Designing a minibinder against a Polaromonas DUF4402 protein

This site offers a binder exposed strand edges, whose backbone groups need hydrogen-bond partners, alongside hydrophobic side chains that need covering. The problem is to satisfy both at once. The target is a DUF4402 domain-containing protein from an unclassified Polaromonas, possibly a single domain of it. All structures and outcomes here are model predictions, not experimental findings.

Target sequence: MKTLRLLSALACAAAIASTGWAQTLGANQALAFGSFAPGASSGTVTISAAGARSSGGGVFLVPSGAGSAASYTVSGTSSATYAITLPSNGVVVLTSGPNSMAVNTFTSNPGGTGLIGGGGTQTLTVGATLTVGSNQATGSYSGSFDVMVEYN

Starting binder, 68 residues: MSREERRERLRREAEEVAEYFRRKYADRGARVELRLGDDFAPIYVYTDEGELIMMRALHDVPAEALRR

Structure prediction before any mutation:
Amino acid sequence: MKTLRLLSALACAAAIASTGWAQTLGANQALAFGSFAPGASSGTVTISAAGARSSGGGVFLVPSGAGSAASYTVSGTSSATYAITLPSNGVVVLTSGPNSMAVNTFTSNPGGTGLIGGGGTQTLTVGATLTVGSNQATGSYSGSFDVMVEYN
Amino acid sequence: MSREERRERLRREAEEVAEYFRRKYADRGARVELRLGDDFAPIYVYTDEGELIMMRALHDVPAEALRR
């Protein structure tokens, strides 16, 4: 009863599209390494937090198989800050049957700490580096990673 | 590999994370909410007063290794 009146009196907060769950994490896009061809020597596929894809070593990117950075909408109170925690090296592995490739060197934009804008949101993007072994087996690889957002 | 198999893996991993937070915040009476989607599973941790402490999300990652 009193809380309902308070919500009405704070129409500015409601205008930011807040309903009970003002603080949310929504996904816009997955972290995807796209299509590539392994070579005779090991190498990498890197997705930057800005979404740029590059290769290193013996890996050849397939142009038609674009990758992407993960993208999230972090919602919350304007001017609130939040801490970002990404997976440590050695945690994330993609698999295809018995075969695997490690995902390391997670990056984000913003890095470390985010700041909710005047509109009640901030876009958080995440990139990483996939290690591709010498003569890595072909196939569809998949795994999962996690991201943590803590409001201060 | 199949869409259903990936979603089931995501569910298992997300439930393990949620259980970790349920134990971690058990003495504070915290509530943990998991919303399982097809390739994204956000987890919300609330205080016993209903204030959101943190969000954590599991997200699928694909890669296609092809022949040269």
């Amino acid at each position: 009863m009193k809380t309902l009146r308070l919500l009405s009196a704070l129409a500015c907060a409601a205008a930011i599209a807040s309903t009970g769950w003002a603080q949310t994490l929504g996904a816009n896009q997955a972290l995807a390494f796209g299509s590539f061809a392994p070579g005779a020597s090991s190498g990498t596929v890197t997705i930057s937090a800005a979404g740029a894809r590059s290769s290193g070593g013996g890996v050849f990117l397939v142009p038609s198989g674009a990758g992407s950075a993960a993208s999230y909408t972090v919602s919350g109170t304007s001017s609130a800050t939040y801490a970002i925690t990404l997976p440590s090296n050695g945690v994330v592995v993609l698999t295809s049957g018995p075969n695997s490739m490690a995902v390391n060197t997670f990056t984000s934009n913003p890095g470390g700490t985010g700041l909710i804008g005047g509109g009640g949101t901030q876009t958080l993007t995440v990139g990483a580096t996939l290690t591709v072994g010498s003569n890595q087996a072909t196939g569809s690889y998949s795994g999962s990673f996690d991201v943590m957002v803590e409001y201060n | 590999m199949s869409r259903e198999e990936r979603r089931e893996r995501l569910r298992r991993e997300a439930e393990e994370v949620a259980e970790y937070f349920r134990r971690k915040y058990a003495d504070r009476g915290a509530r943990v909410e998991l919303r399982l989607g097809d390739d994204f599973a956000p987890i919300y941790v609330y205080t016993d007063e209903g204030e959101l402490i943190m969000m954590r999300a599991l997200h699928d990652v694909p890669a296609e290794a092809l022949r040269r």

The binder's third strand pairs with the target between Y141 and V149, and its far end also bonds to the backbone of target F33, G34, F36 and G139. Each design mutates the current lead, initially this starting binder.

We begin with A63F. Binder A63 touches target F36 and pairs its backbone with target Y141. This variant is predicted to bind more weakly than the current lead. The ring contacts target F36, T138 and Y141, but the pose shifts and the backbone bond disappears, suggesting that it cannot fit without displacing the strand.

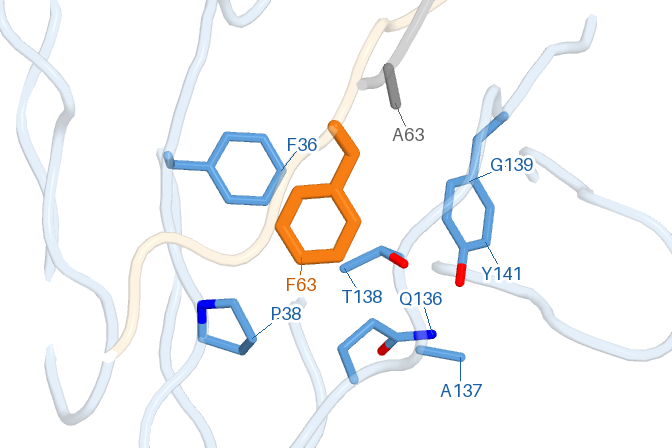
A63F near target F36, T138 and Y141, with the old binder laid onto the new pose (old side chain gray, new orange, target residues blue). These views use one predicted model apiece and draw its polar contacts as dashes; the text counts only contacts that most of the models share.

R56Y replaces an arginine that forms a salt bridge with target D146 and touches M148. The predicted verdict is favorable, and R56Y joins the current lead. Tyrosine hydrogen-bonds to D146 and lies against both target residues. A ring may cover this strand surface better while still offering the aspartate a polar partner.

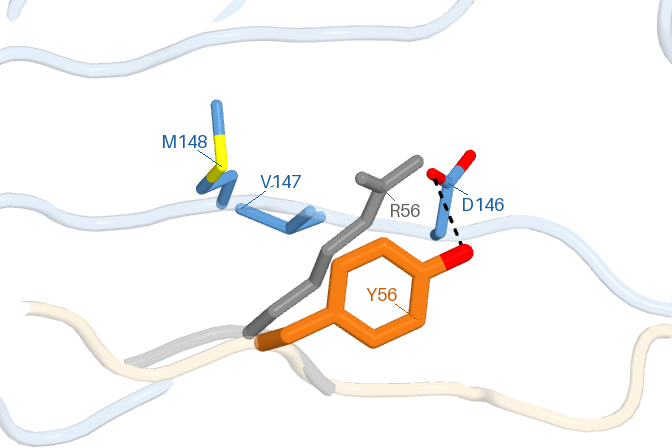
R56Y beside target D146, V147 and M148.

A63L returns to the alanine beside target F36 and Y141. The binder bearing it falls far below the current lead in predicted binding. The model cannot place it reliably, so there are no contacts to interpret, though crowding is a plausible cause.

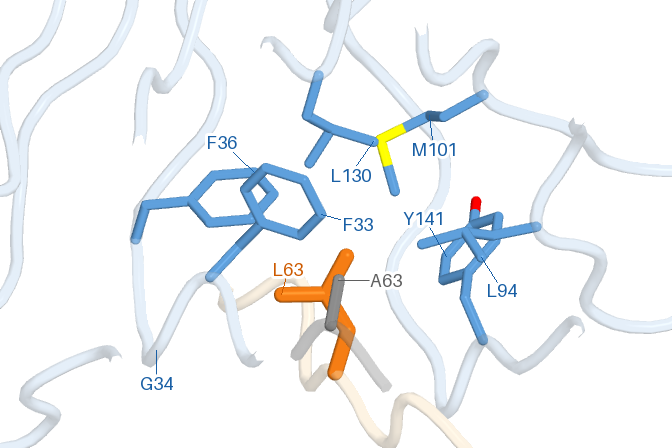
A63L with target F33, F36, L94 and Y141.

E64S shortens a glutamate that hydrogen-bonds to target S140, touches S35, and pairs its backbone with G34 and F36. The variant is expected to keep the current lead's affinity and is not adopted. Serine loses S140 but retains S35 and both backbone partners, which probably matter more.

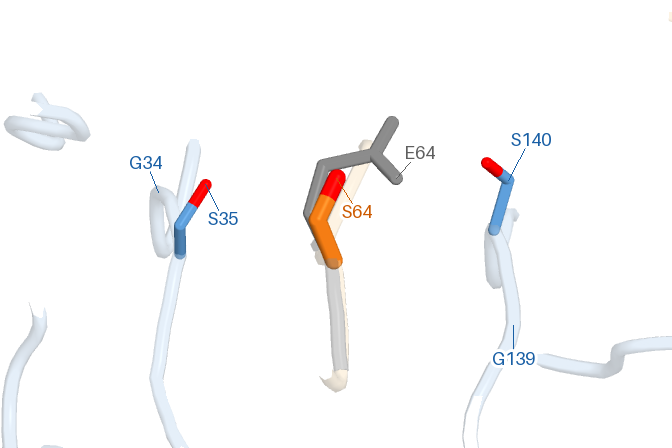
E64S between target S35 and S140.

A63M puts a flexible chain in place of the alanine touching target F36. It is predicted to make binding far worse. Methionine reaches target L94, M101 and L130 and keeps the Y141 backbone bond, but binder V61 loses target L31, and binder P62 loses target A32 and its bond to F33. The deeper reach apparently comes at the neighbors' expense.

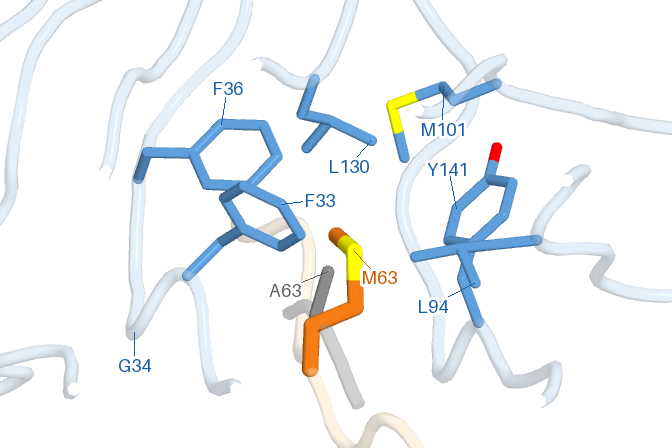
A63M with target F36, L94, M101, L130 and Y141.

E64A trims the glutamate that contacts target S35 and S140 to a methyl group. Its predicted binding is probably indistinguishable from the current lead's, which stands. As with serine, the backbone bonds and S35 contact survive, so the bond to S140 looks dispensable.

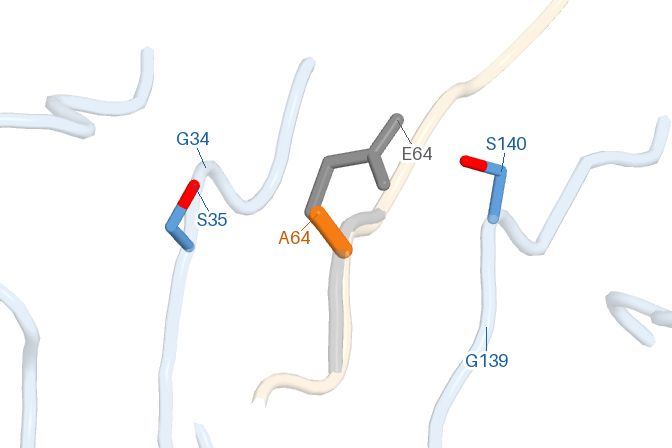
E64A near target G34, S35 and S140.

D48R reverses the charge of a binder loop residue with no steady target contact. The variant is no different in computed binding and is set aside. Arginine finds no lasting partner either, which probably explains the indifference.

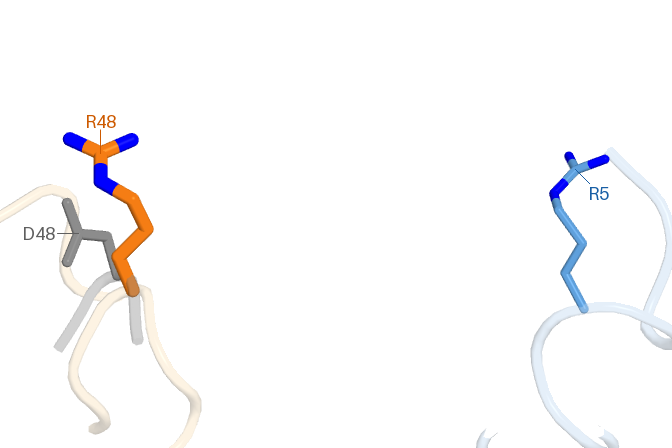
D48R with target R5.

M54I changes a strand residue resting against target M148. The prediction is favorable, and the current lead now carries M54I with R56Y. Isoleucine keeps that contact, while binder V61 gains target S144 and binder L52 loses target Y151. These changes do not explain the gain, but isoleucine's preference for strands may help.

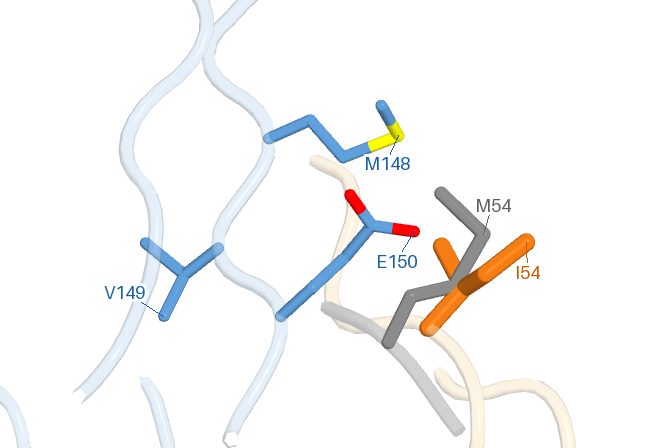
M54I beside target M148, V149 and E150.

L66G removes the side chain of a loop residue that touches target S35 and bonds through its backbone to F36. In the model, this binder performs like the current lead, which is retained. Glycine loses S35 but keeps the backbone bond, suggesting that the leucine side chain adds little.

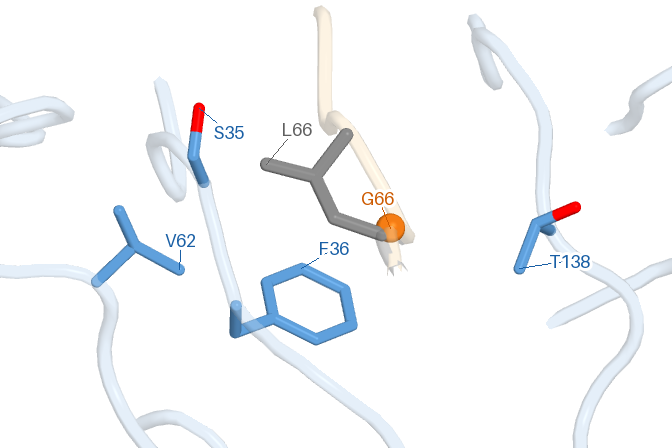
L66G near target S35 and F36.

H59D replaces a histidine that touches target A30, Y72 and F145, hydrogen-bonds to Y72, and pairs its backbone with F145. The variant is expected to lose affinity. Aspartate keeps both hydrogen bonds but no longer reaches A30. A small charged group probably suits these aromatic surroundings less well than a ring does.

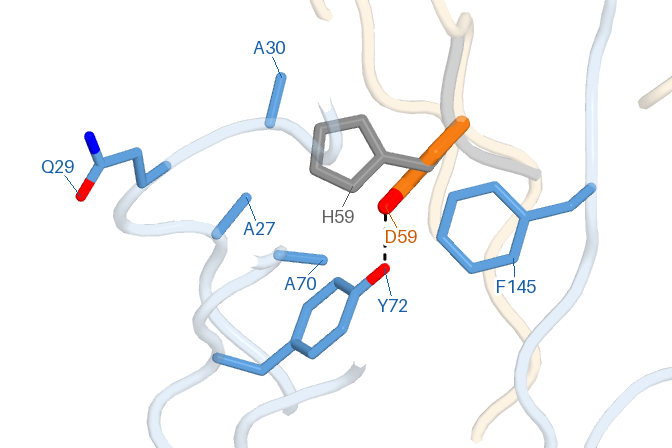
H59D among target A30, Y72 and F145.

V61A shrinks a valine that contacts target L31, F33, L94, S144 and F145 and pairs with G143. It is predicted to improve binding and joins R56Y and M54I in the current lead. Alanine keeps only L31, F145 and the backbone bond. Contacts alone do not explain the gain, though a smaller side chain may let the strand settle more comfortably.

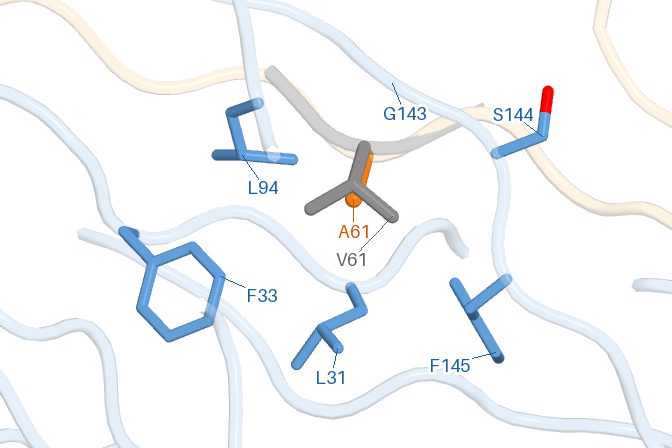
V61A among target L31, F33, L94 and F145.

F40R alters the binder's second strand, where phenylalanine covers target L25, G26, A27 and Y72. Predicted binding is far looser than the current lead's. Arginine only grazes target N28 and A30, and binder Y44 loses its bond to the backbone of target L25. Uncovering this largely nonpolar patch probably loosens the adjoining interface too.

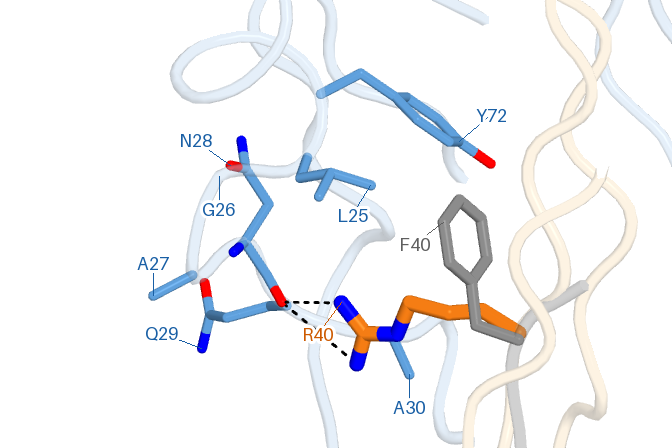
F40R with target L25, G26, A27, N28, A30 and Y72.

R67P changes a loop arginine that just brushes target A37 and T138. The variant matches the current lead in predicted binding and is not kept. Proline rests against T138, and is probably tolerated because this position makes no backbone bond to the target.

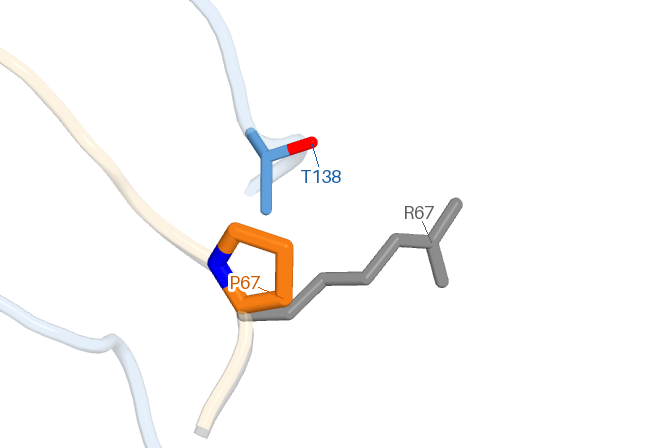
R67P beside target T138.

L66P makes the same substitution one position earlier, where leucine touches target S35 and bonds to the F36 backbone. The predicted verdict is strongly unfavorable. Proline makes only glancing contacts, the bond vanishes, and binder A65 loses target Y141. Proline has no amide hydrogen to donate and restricts the backbone. Since glycine was tolerated, the damage probably lies there.

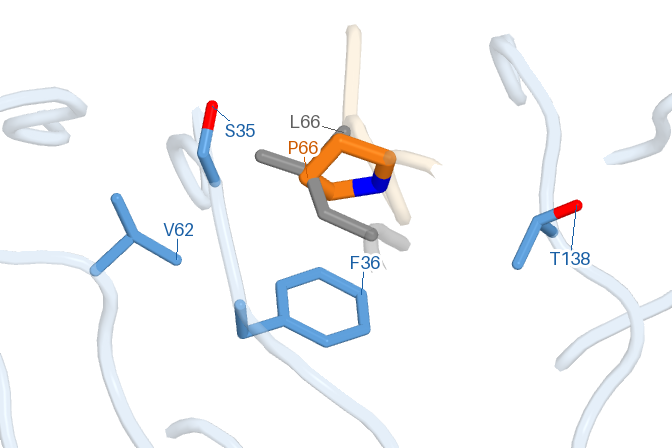
L66P near target S35, F36 and T138.

A63G removes the methyl group that, in the current lead, touches target F33 and F36. This binder is predicted to underperform. The backbone bond to target Y141 remains, but both aromatic contacts go, and glycine may also loosen the strand. Taken with the larger substitutions, this suggests a space suited to a methyl group.

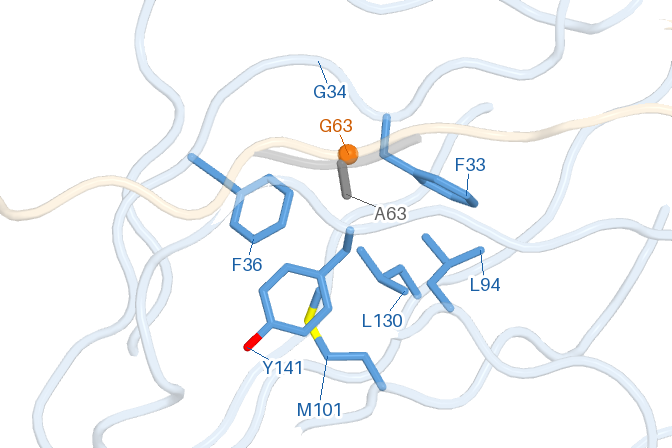
A63G with target F33, F36 and Y141.

A65S adds a hydroxyl to an alanine that touches target F36, P38, T138 and Y141 and pairs with G139. The variant is expected to hold its affinity, leaving the current lead unchanged. Serine loses P38 but hydrogen-bonds to the backbone of target A137, perhaps an even exchange.

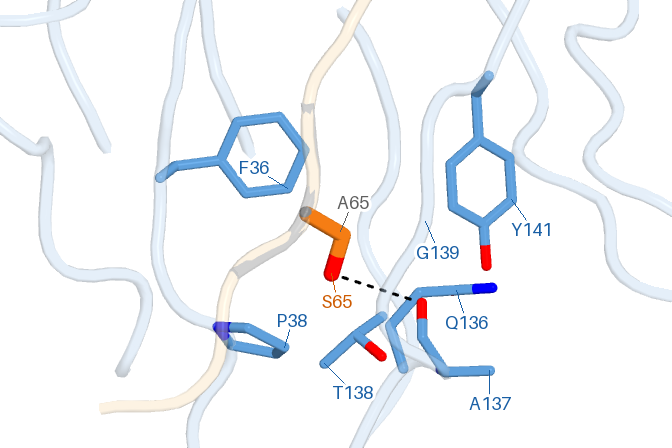
A65S with target F36, P38, A137 and Y141.

A65Q places a longer polar chain at the same alanine, beside target F36, P38 and Y141. Its predicted binding is looser than the current lead's. Glutamine keeps the old contacts and adds a bond to the backbone of target Q136, while binder I54 loses target E150. The contacts give no clear explanation, though confining a long polar chain may cost more than the new bond returns.

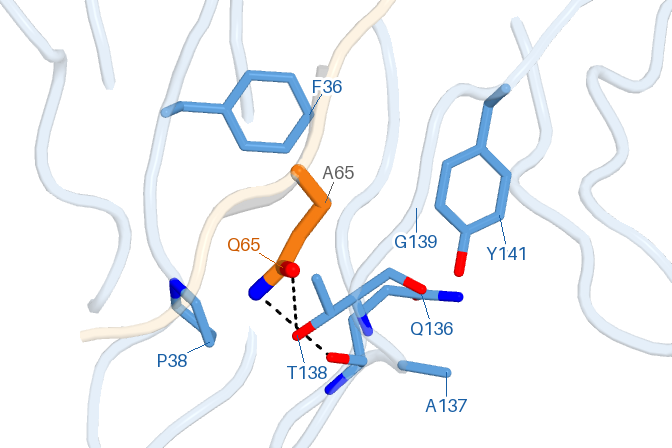
A65Q with target F36, P38, Q136 and Y141.

The best design overall combines M54I, R56Y and V61A. It is predicted to bind far better than the starting binder, with a confidently modelled interface.

Final binder: MSREERRERLRREAEEVAEYFRRKYADRGARVELRLGDDFAPIYVYTDEGELIIMYALHDAPAEALRR

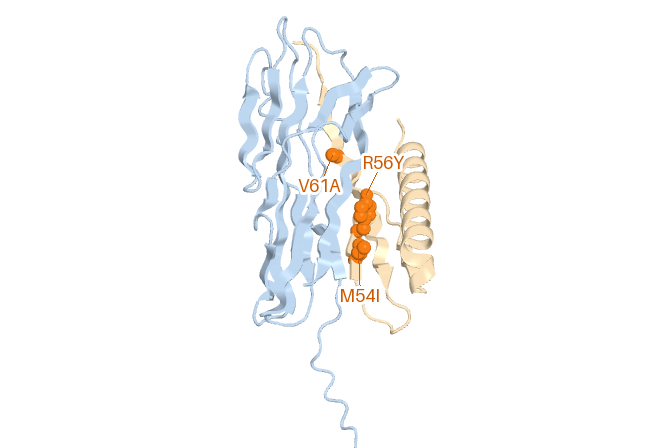
The final complex, with the target pale blue, the binder pale orange, and side chains that differ from the start as orange spheres.

For this target, the predictions favor a long strand held by backbone bonds from binder positions 55, 57, 59 and 61 through 66. Facing the target's hydrophobic residues, they favor small side chains: alanine at 61 and 63, and alanine or serine at 65. They favor phenylalanine at 40 over target L25 and Y72, histidine at 59 beside target Y72 and F145, and isoleucine at 54 and tyrosine at 56 along target M148. Binder Y44 and M55 also contact target T24 and L25, but were not varied.

Positions 48, 64 and 67 tolerate the substitutions tried, and 66 accepts glycine. The predictions argue against bulk or glycine at 63, glutamine at 65, arginine at 40, aspartate at 59, and proline at 66, where the backbone bonds to the target.